Client: What surface of the target does the binder cover?

Consultant: A mostly helical face of a Fis family transcriptional regulator from Comamonas, with adjoining loops. It mixes exposed tyrosines with charged and polar side chains. Every structure and outcome here is computed, and none is measured in an assay.

Client: The target sequence is MSRTRFFRSGGKPQGDPLKAINHHHTLLKAQEVADTMQPLRDGFGVMRAGVASHDHYVVVYTIFRIASEIEKQGVVRGLAEHIQQALQACDSYYSRCMCADVWTAHELEFSELDAMANMIELHEFQLKQLTLAELHAAARKLIARTQSTGGEVYRADIDLKNMKPMQQQKQGVPA

The starting nanobody, our first template, is QVQLVESGGGLVQPGRSLRLSCAASGYTDDDTLAAWYRQAPGKQRELVASIGFGDRTNYADSVKGRFTISRDNGKNTVYLQMNSLKPEDTAVYYCNVGFGKYWGQGTQVTVSS

Here is the predicted structure of the unmutated complex.
């Protein structure tokens, strides 16, 4: 199926076929885009304020990893450099916050803020070009990776509007 | 089940080199940040080096120019090349992936003059 588009020309979204058969091959509605973007905007907001928890960071990071899976899908293309800049900014920020094996909130450096803010707007652009099924396919691919790694960060069967881990099983890792 | 196996530690004289390896099994996400930490007796565990998305690296100031982190995604292995070792580098070295969730058992590096 050759529905590939480059970033400067846009792409097509994909919806969840199990939830909305009549929306399987139609683009995400504006409210669906807004709802999907809300956890990312909220998480980024607390990061900008310099008060993000580890969990807030995980939400933002996970969504940018989904943006990377969307790029790999090939339905919406042309964002590889921006995705790289955003994920490398995430890695730099994480290393600063987790420097002593304890999470400590820090402010974003200017270059990190710029890279993440740009990627947030580009992710909204990605979503406007996808069906719900295409978005869920990208999320499911990331979840499959985290299941093979035992991680709980990337769960595709959670509420996509919140993009949060479904449950935090911390029996072996006291806070 | 994720397992990380660290190797390559030992006792060496100052100025010599060691290469640490961290072999992962059950872990296949090579885009996620991987890191080496170290912990000297009585000290907090500290970040030494990390390798993240696009193989971008980062180093603690105390090891810049002497240590090199790398990975072989085909072998699911992360390396730390440690050159010009100093007594201050004496510590247990730990490999970490999965946002701090998965750690190796640690490998001792002792640099004794």
């Amino acid at each position: 199926m050759s529905r590939t588009r480059f970033f400067r020309s846009g792409g097509k979204p994909q919806g969840d076929p199990l939830k909305a058969i009549n929306h399987h091959h139609t683009l995400l509605k504006a409210q669906e885009v807004a709802d999907t973007m809300q956890p990312l905007r909220d998480g980024f907001g607390v990061m900008r304020a310099g008060v993000a928890s580890h969990d807030h960071y995980v939400v933002v990071y996970t969504i940018f990893r989904i943006a990377s899976e969307i790029e790999k899908q090939g339905v919406v293309r042309g964002l590889a450099e921006h995705i790289q800049q955003a994920l490398q900014a995430c890695d730099s920020y994480y290393s600063r916050c987790m420097c002593a094996d304890v999470w400590t909130a820090h402010e974003l450096e200017f270059s990190e803020l710029d890279a993440m803010a740009n990627m947030i707007e580009l992710h909204e652009f990605q979503l406007k070009q996808l069906t719900l099924a295409e978005l869920h396919a990208a999320a499911r691919k990331l979840i499959a990776r985290t299941q093979s790694t035992g991680g709980e960060v990337y769960r595709a069967d959670i509420d996509l509007k919140n993009m949060k881990p479904m449950q935090q099983q911390k029996q072996g890792v006291p806070a | 089940q994720v397992q990380l196996v660290e190797s390559g530690g030992g006792l060496v004289q100052p100025g010599r080199s060691l290469r640490l390896s961290c072999a992962a099994s059950g872990y296949t996400d090579d885009d996620t940040l991987a890191a080496w930490y170290r912990q000297a007796p009585g000290k907090q565990r500290e970040l030494v080096a990390s390798i993240g998305f696009g193989d971008r690296t980062n180093y603690a100031d105390s090891v810049k120019g002497r240590f090199t982190i790398s990975r072989d995604n085909g072998k699911n292995t992360v390396y730390l090349q440690m050159n010009s070792l100093k007594p201050e580098d004496t510590a247990v070295y730990y490999c970490n992936v999965g946002f701090g969730k998965y750690w190796g058992q640690g490998t001792q590096v002792t640099v004794s003059s």

Numbering runs sequentially along each chain, with no antibody scheme. Binder Y27, in CDR1, rests against target T149. Is Y to R at position 27 expected to enhance or reduce affinity?

Consultant: It is expected to reduce it. R27 makes backbone hydrogen bonds with target S148 and T149, but binder Y37 and F99 lose contacts with target M98 and Y154. The aromatic ring may help seat the binder.

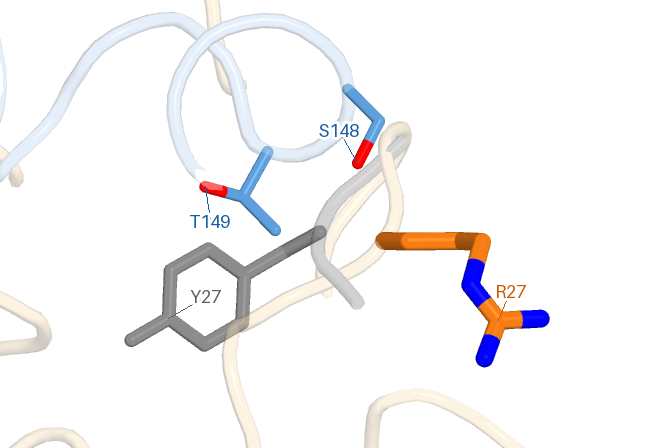
Y to R at position 27 beside target S148 and T149, with the old side chain gray, the new one orange and target residues blue. These views use one predicted model apiece and draw its polar contacts as dashes; only those that persist from model to model count as bonds in the text.

Client: Binder G26 grazes target S148 and T149. Is G to S at position 26 likely to gain or lose affinity?

Consultant: Likely to lose a great deal. The mutant has no reliable pose. Glycine may allow a backbone shape or close approach that even serine disrupts.

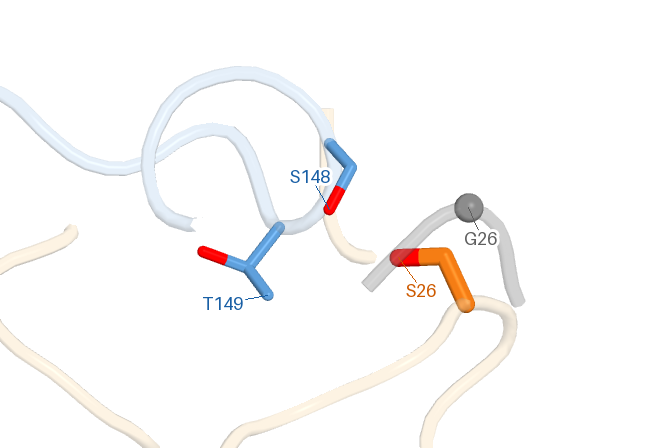
G to S at position 26, with target S148 and T149.

Client: At that same lightly touching glycine, does G to P at position 26 tighten or loosen the modelled complex?

Consultant: It loosens it greatly, leaving the binder's placement uncertain. Proline restricts the backbone, which plausibly needs glycine's freedom.

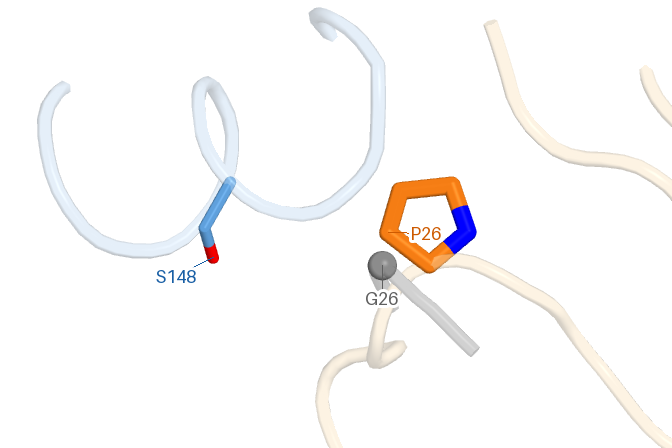
G to P at position 26, with target S148.

Client: Binder R56, in CDR2, lies against target Q88. With R to Y at position 56 alone, would binding stay the same?

Consultant: No, predicted binding falls sharply. Without a trustworthy pose, I can only suggest that a rigid ring fits poorly there.

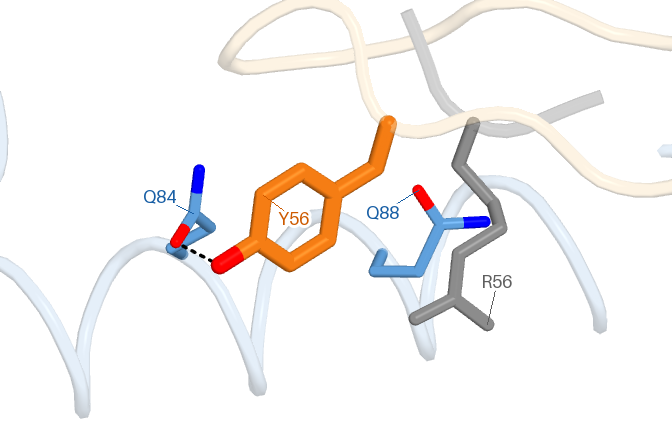
R to Y at position 56, with target Q84 and Q88.

Client: Binder G52 just brushes target D91. What is expected of G to T at position 52?

Consultant: Much lower predicted affinity, with no convincing pose. A branched side chain may crowd D91 or distort CDR2.

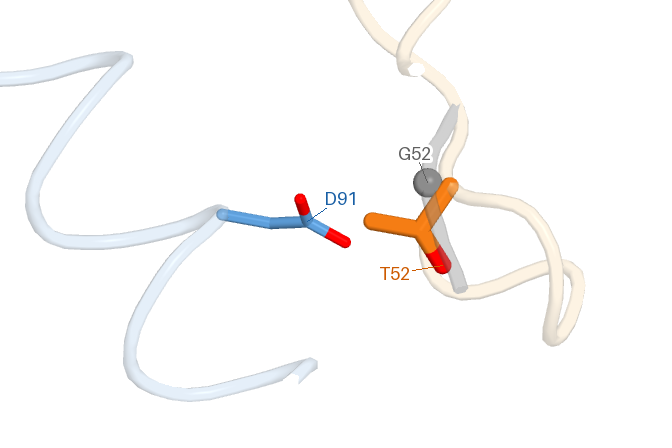
G to T at position 52, laid onto the template's pose, with target D91.

Client: Back at binder G26, beside target S148 and T149, is G to Y at position 26 a likely gain or loss?

Consultant: Likely a heavy loss, again without a dependable pose. Since small serine also loses, the trouble is probably giving up glycine, more than the ring's size.

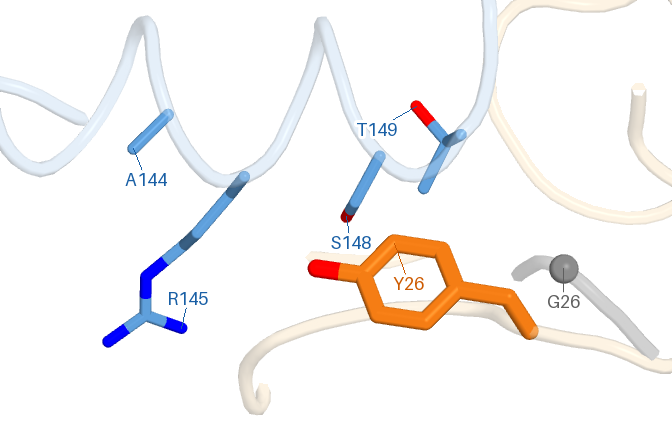
G to Y at position 26, laid onto the template's pose, with target A144, R145, S148 and T149.

Client: Does R to S at position 56, shortening the side chain on target Q88, tighten or loosen the modelled complex?

Consultant: It loosens it. S56 still touches Q88, and binder S50 gains a hydrogen bond to target S95, so the contacts don't explain the decline.

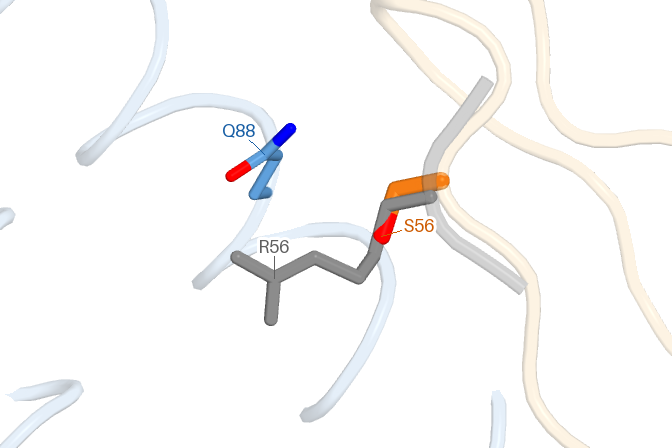
R to S at position 56, with target Q88.

Client: With only G to A at position 52, where the glycine skims target D91, would binding hold?

Consultant: No, it is predicted to drop steeply, and no clear pose emerges. Even a methyl group seems too much, suggesting tight space or a backbone that needs glycine.

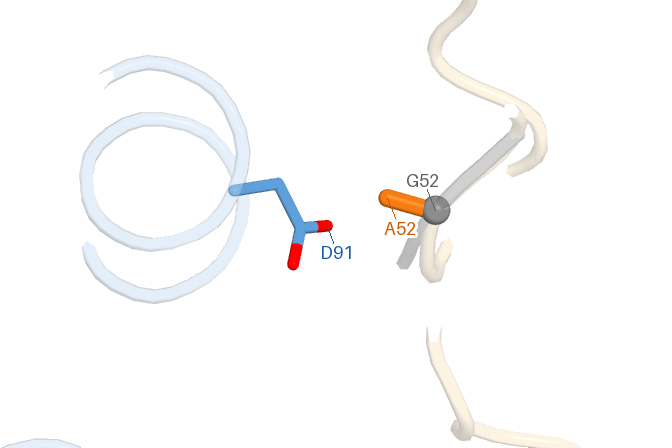
G to A at position 52, laid onto the template's pose, with target D91.

Client: Binder D31 forms salt bridges with target K72 and R145. Should D to E at position 31 enhance or reduce affinity?

Consultant: It is expected to enhance it, and this mutant becomes the template. E31 keeps both bridges and adds one to target R65. The extra methylene probably lets it reach more of this basic cluster, outweighing the nearby negative charge of target E69.

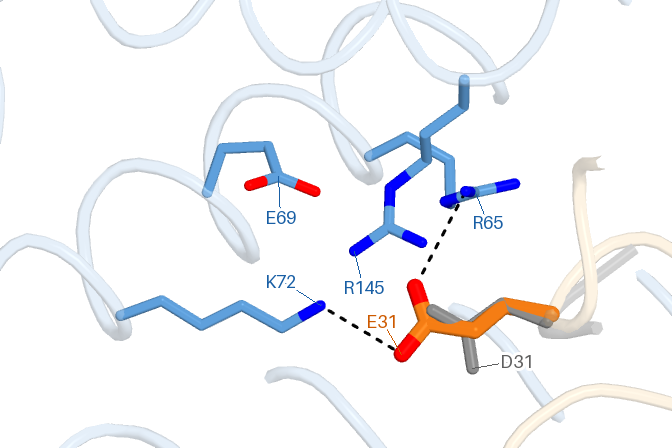
D to E at position 31, with target R65, E69, K72 and R145.

Client: Binder G54 has only glancing contact with target Q84 and Q88. Is G to R at position 54 likely to gain or lose affinity?

Consultant: Likely to lose it. R54 settles against Q84 and binder F53 against Q88, but binder R45 loses its salt bridge to target D101, and binder F99 its backbone hydrogen bonds to target H54 and Y94. The added bulk may shift the whole binder.

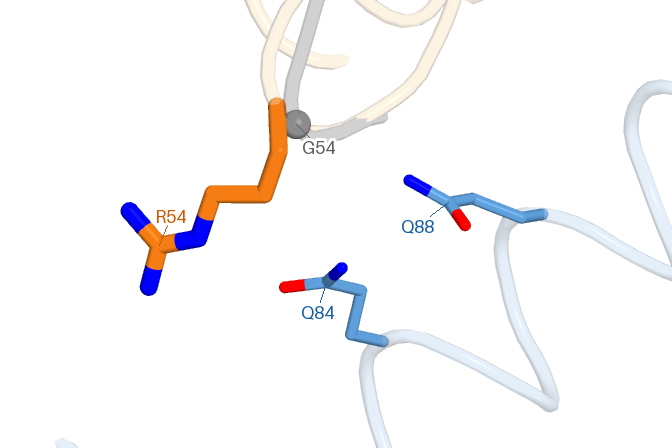
G to R at position 54, with target Q84 and Q88.

Client: What does R to E at position 56, reversing the charge against target Q88, do to the modelled complex?

Consultant: It loosens it. E56 still meets Q88, but binder D29 loses a hydrogen bond to target Y154, and binder E31 its bridge to target R145. The effect may travel to CDR1 through a change in seating.

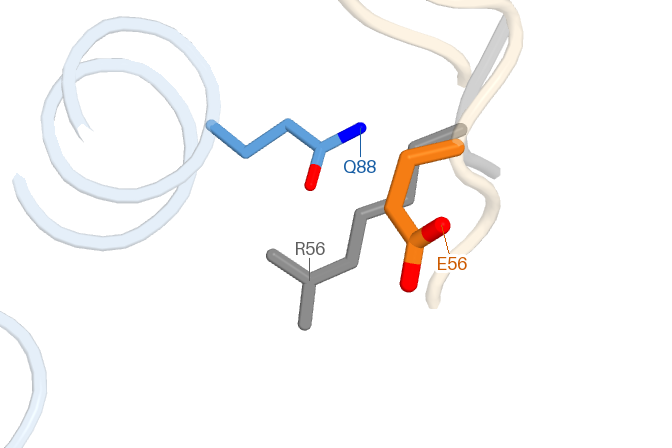
R to E at position 56, with target Q88.

Client: Binder T32 hydrogen-bonds to target R65 and Y154. Would T to Y at position 32 leave binding unchanged?

Consultant: No, predicted binding decreases. Y32 trades those bonds for packing against target R65 and V153, while binder E31 loses its bridge to target R145 and binder F99 its backbone bond to target Y94. A small polar group apparently fits better.

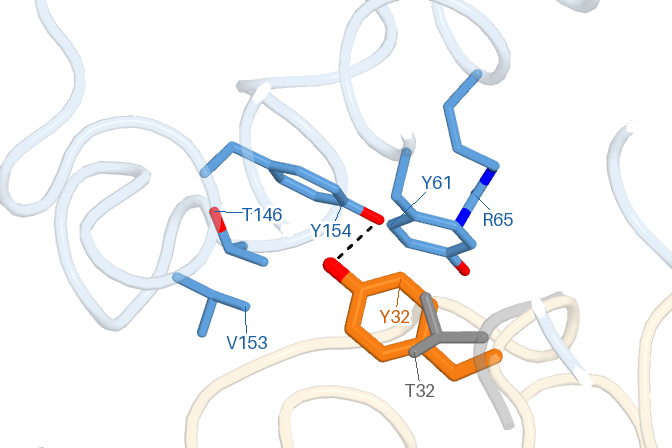
T to Y at position 32, with target Y61, R65, T146, V153 and Y154.

Client: In this template, binder G26 makes a backbone hydrogen bond to target S148. What is expected of G to L at position 26?

Consultant: A large reduction in predicted affinity, with no credible pose. Polar, cyclic, aromatic and aliphatic substitutions all lose here, which points to a need for glycine itself.

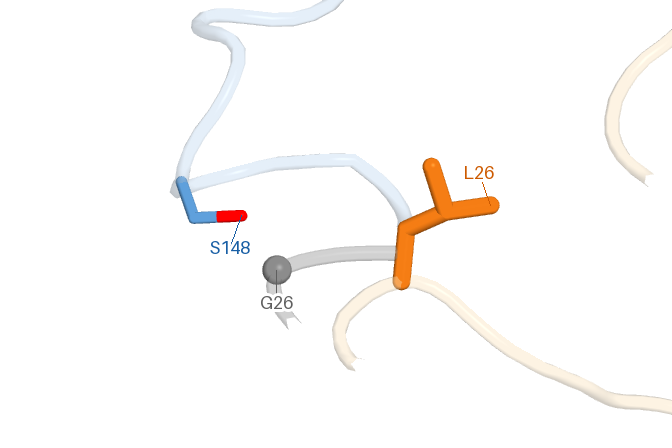
G to L at position 26, laid onto the template's pose, with target S148.

Client: Binder R56 still leans on target Q88. On the E31 template, is R to S at position 56 likely to gain or lose affinity?

Consultant: Likely to gain, and the template now carries both substitutions. S56 keeps the Q88 contact. Binder Y37 now packs against target D101, and binder L47 touches target S95 and makes a backbone hydrogen bond with target C99, though binder F99 leaves target Y154. Serine loses alongside D31, so E31 may permit a seating that brings the framework closer.

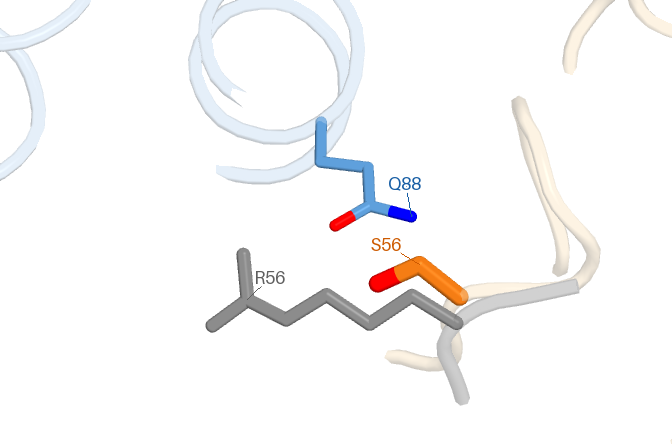
R to S at position 56 on the E31 template, with target Q88.

Client: Binder D29 bridges to target R65 and R145 and touches T146. Does D to Q at position 29 tighten or loosen the modelled complex?

Consultant: It loosens it greatly. Q29 holds no lasting target contact. Binder D30 picks up target R65, but binder E31 loses it, and binder Y37 leaves target D101. The missing negative charge is the likely cause, although length changes too.

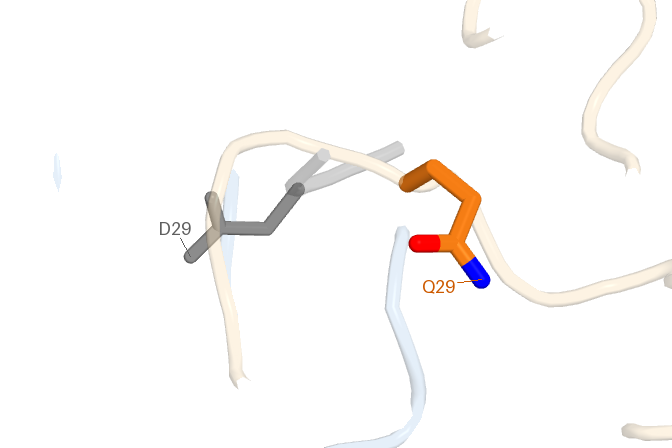
D to Q at position 29, with the old binder laid onto the new pose and no target residue near enough to draw.

Client: Binder F53 packs against target Q84 and L87, and its backbone hydrogen-bonds to Q88 and D91. With F to Y at position 53, would binding remain the same?

Consultant: Yes, predicted binding is about the same, so the template keeps F53. Y53 preserves those contacts and adds a hydrogen bond to target S68. Binder D29 loses target T146 and binder E31 its bridge to target R145, perhaps cancelling the benefit.

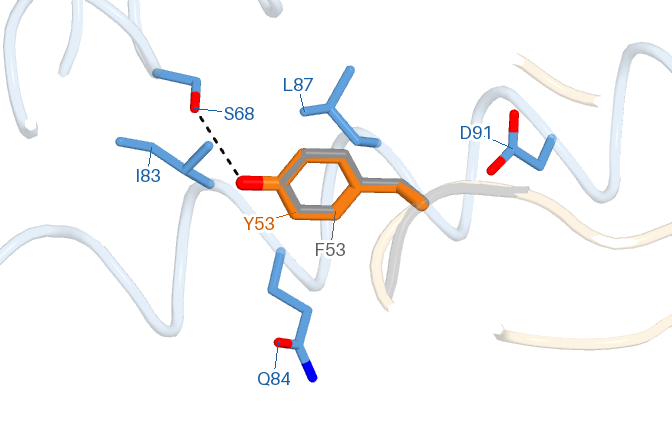
F to Y at position 53, with target S68, I83, Q84, L87 and D91.

Client: Which design is best overall?

Consultant: The one with D to E at position 31 and R to S at position 56. It is predicted to bind far better than the start, with a confidently modelled interface. Its sequence is QVQLVESGGGLVQPGRSLRLSCAASGYTDDETLAAWYRQAPGKQRELVASIGFGDSTNYADSVKGRFTISRDNGKNTVYLQMNSLKPEDTAVYYCNVGFGKYWGQGTQVTVSS

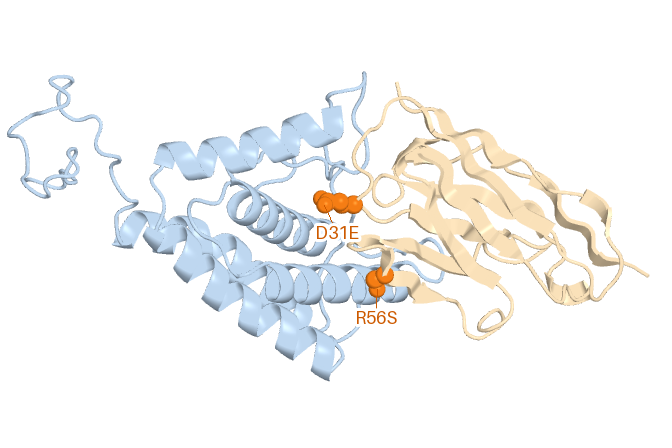
The whole final complex, with the target pale blue, the binder pale orange and the changed side chains as orange spheres.

Client: What does this target want from a binder?

Consultant: The predictions favor acidic CDR1 side chains, D29 and the longer E31, against the target's basic cluster of R65, K72 and R145, with small, polar T32 alongside. They favor an aromatic at binder position 53, on target Q84 and L87, and serine at 56, though only with E31.

Other contacts go untested by substitution. Binder F99 lies against target Y57, Y61 and Y94, and binder L33 against D91 and Y94. Binder R45 and K101 pair with target D101 and E152, while framework Y37 and L47 hold the target backbone at M98 and C99.

On the binder, the predictions argue most strongly against replacing G26 or G52, neutralizing D29 or putting tyrosine at 56. They also disfavor arginine at 27 or 54, tyrosine at 32 and glutamate at 56.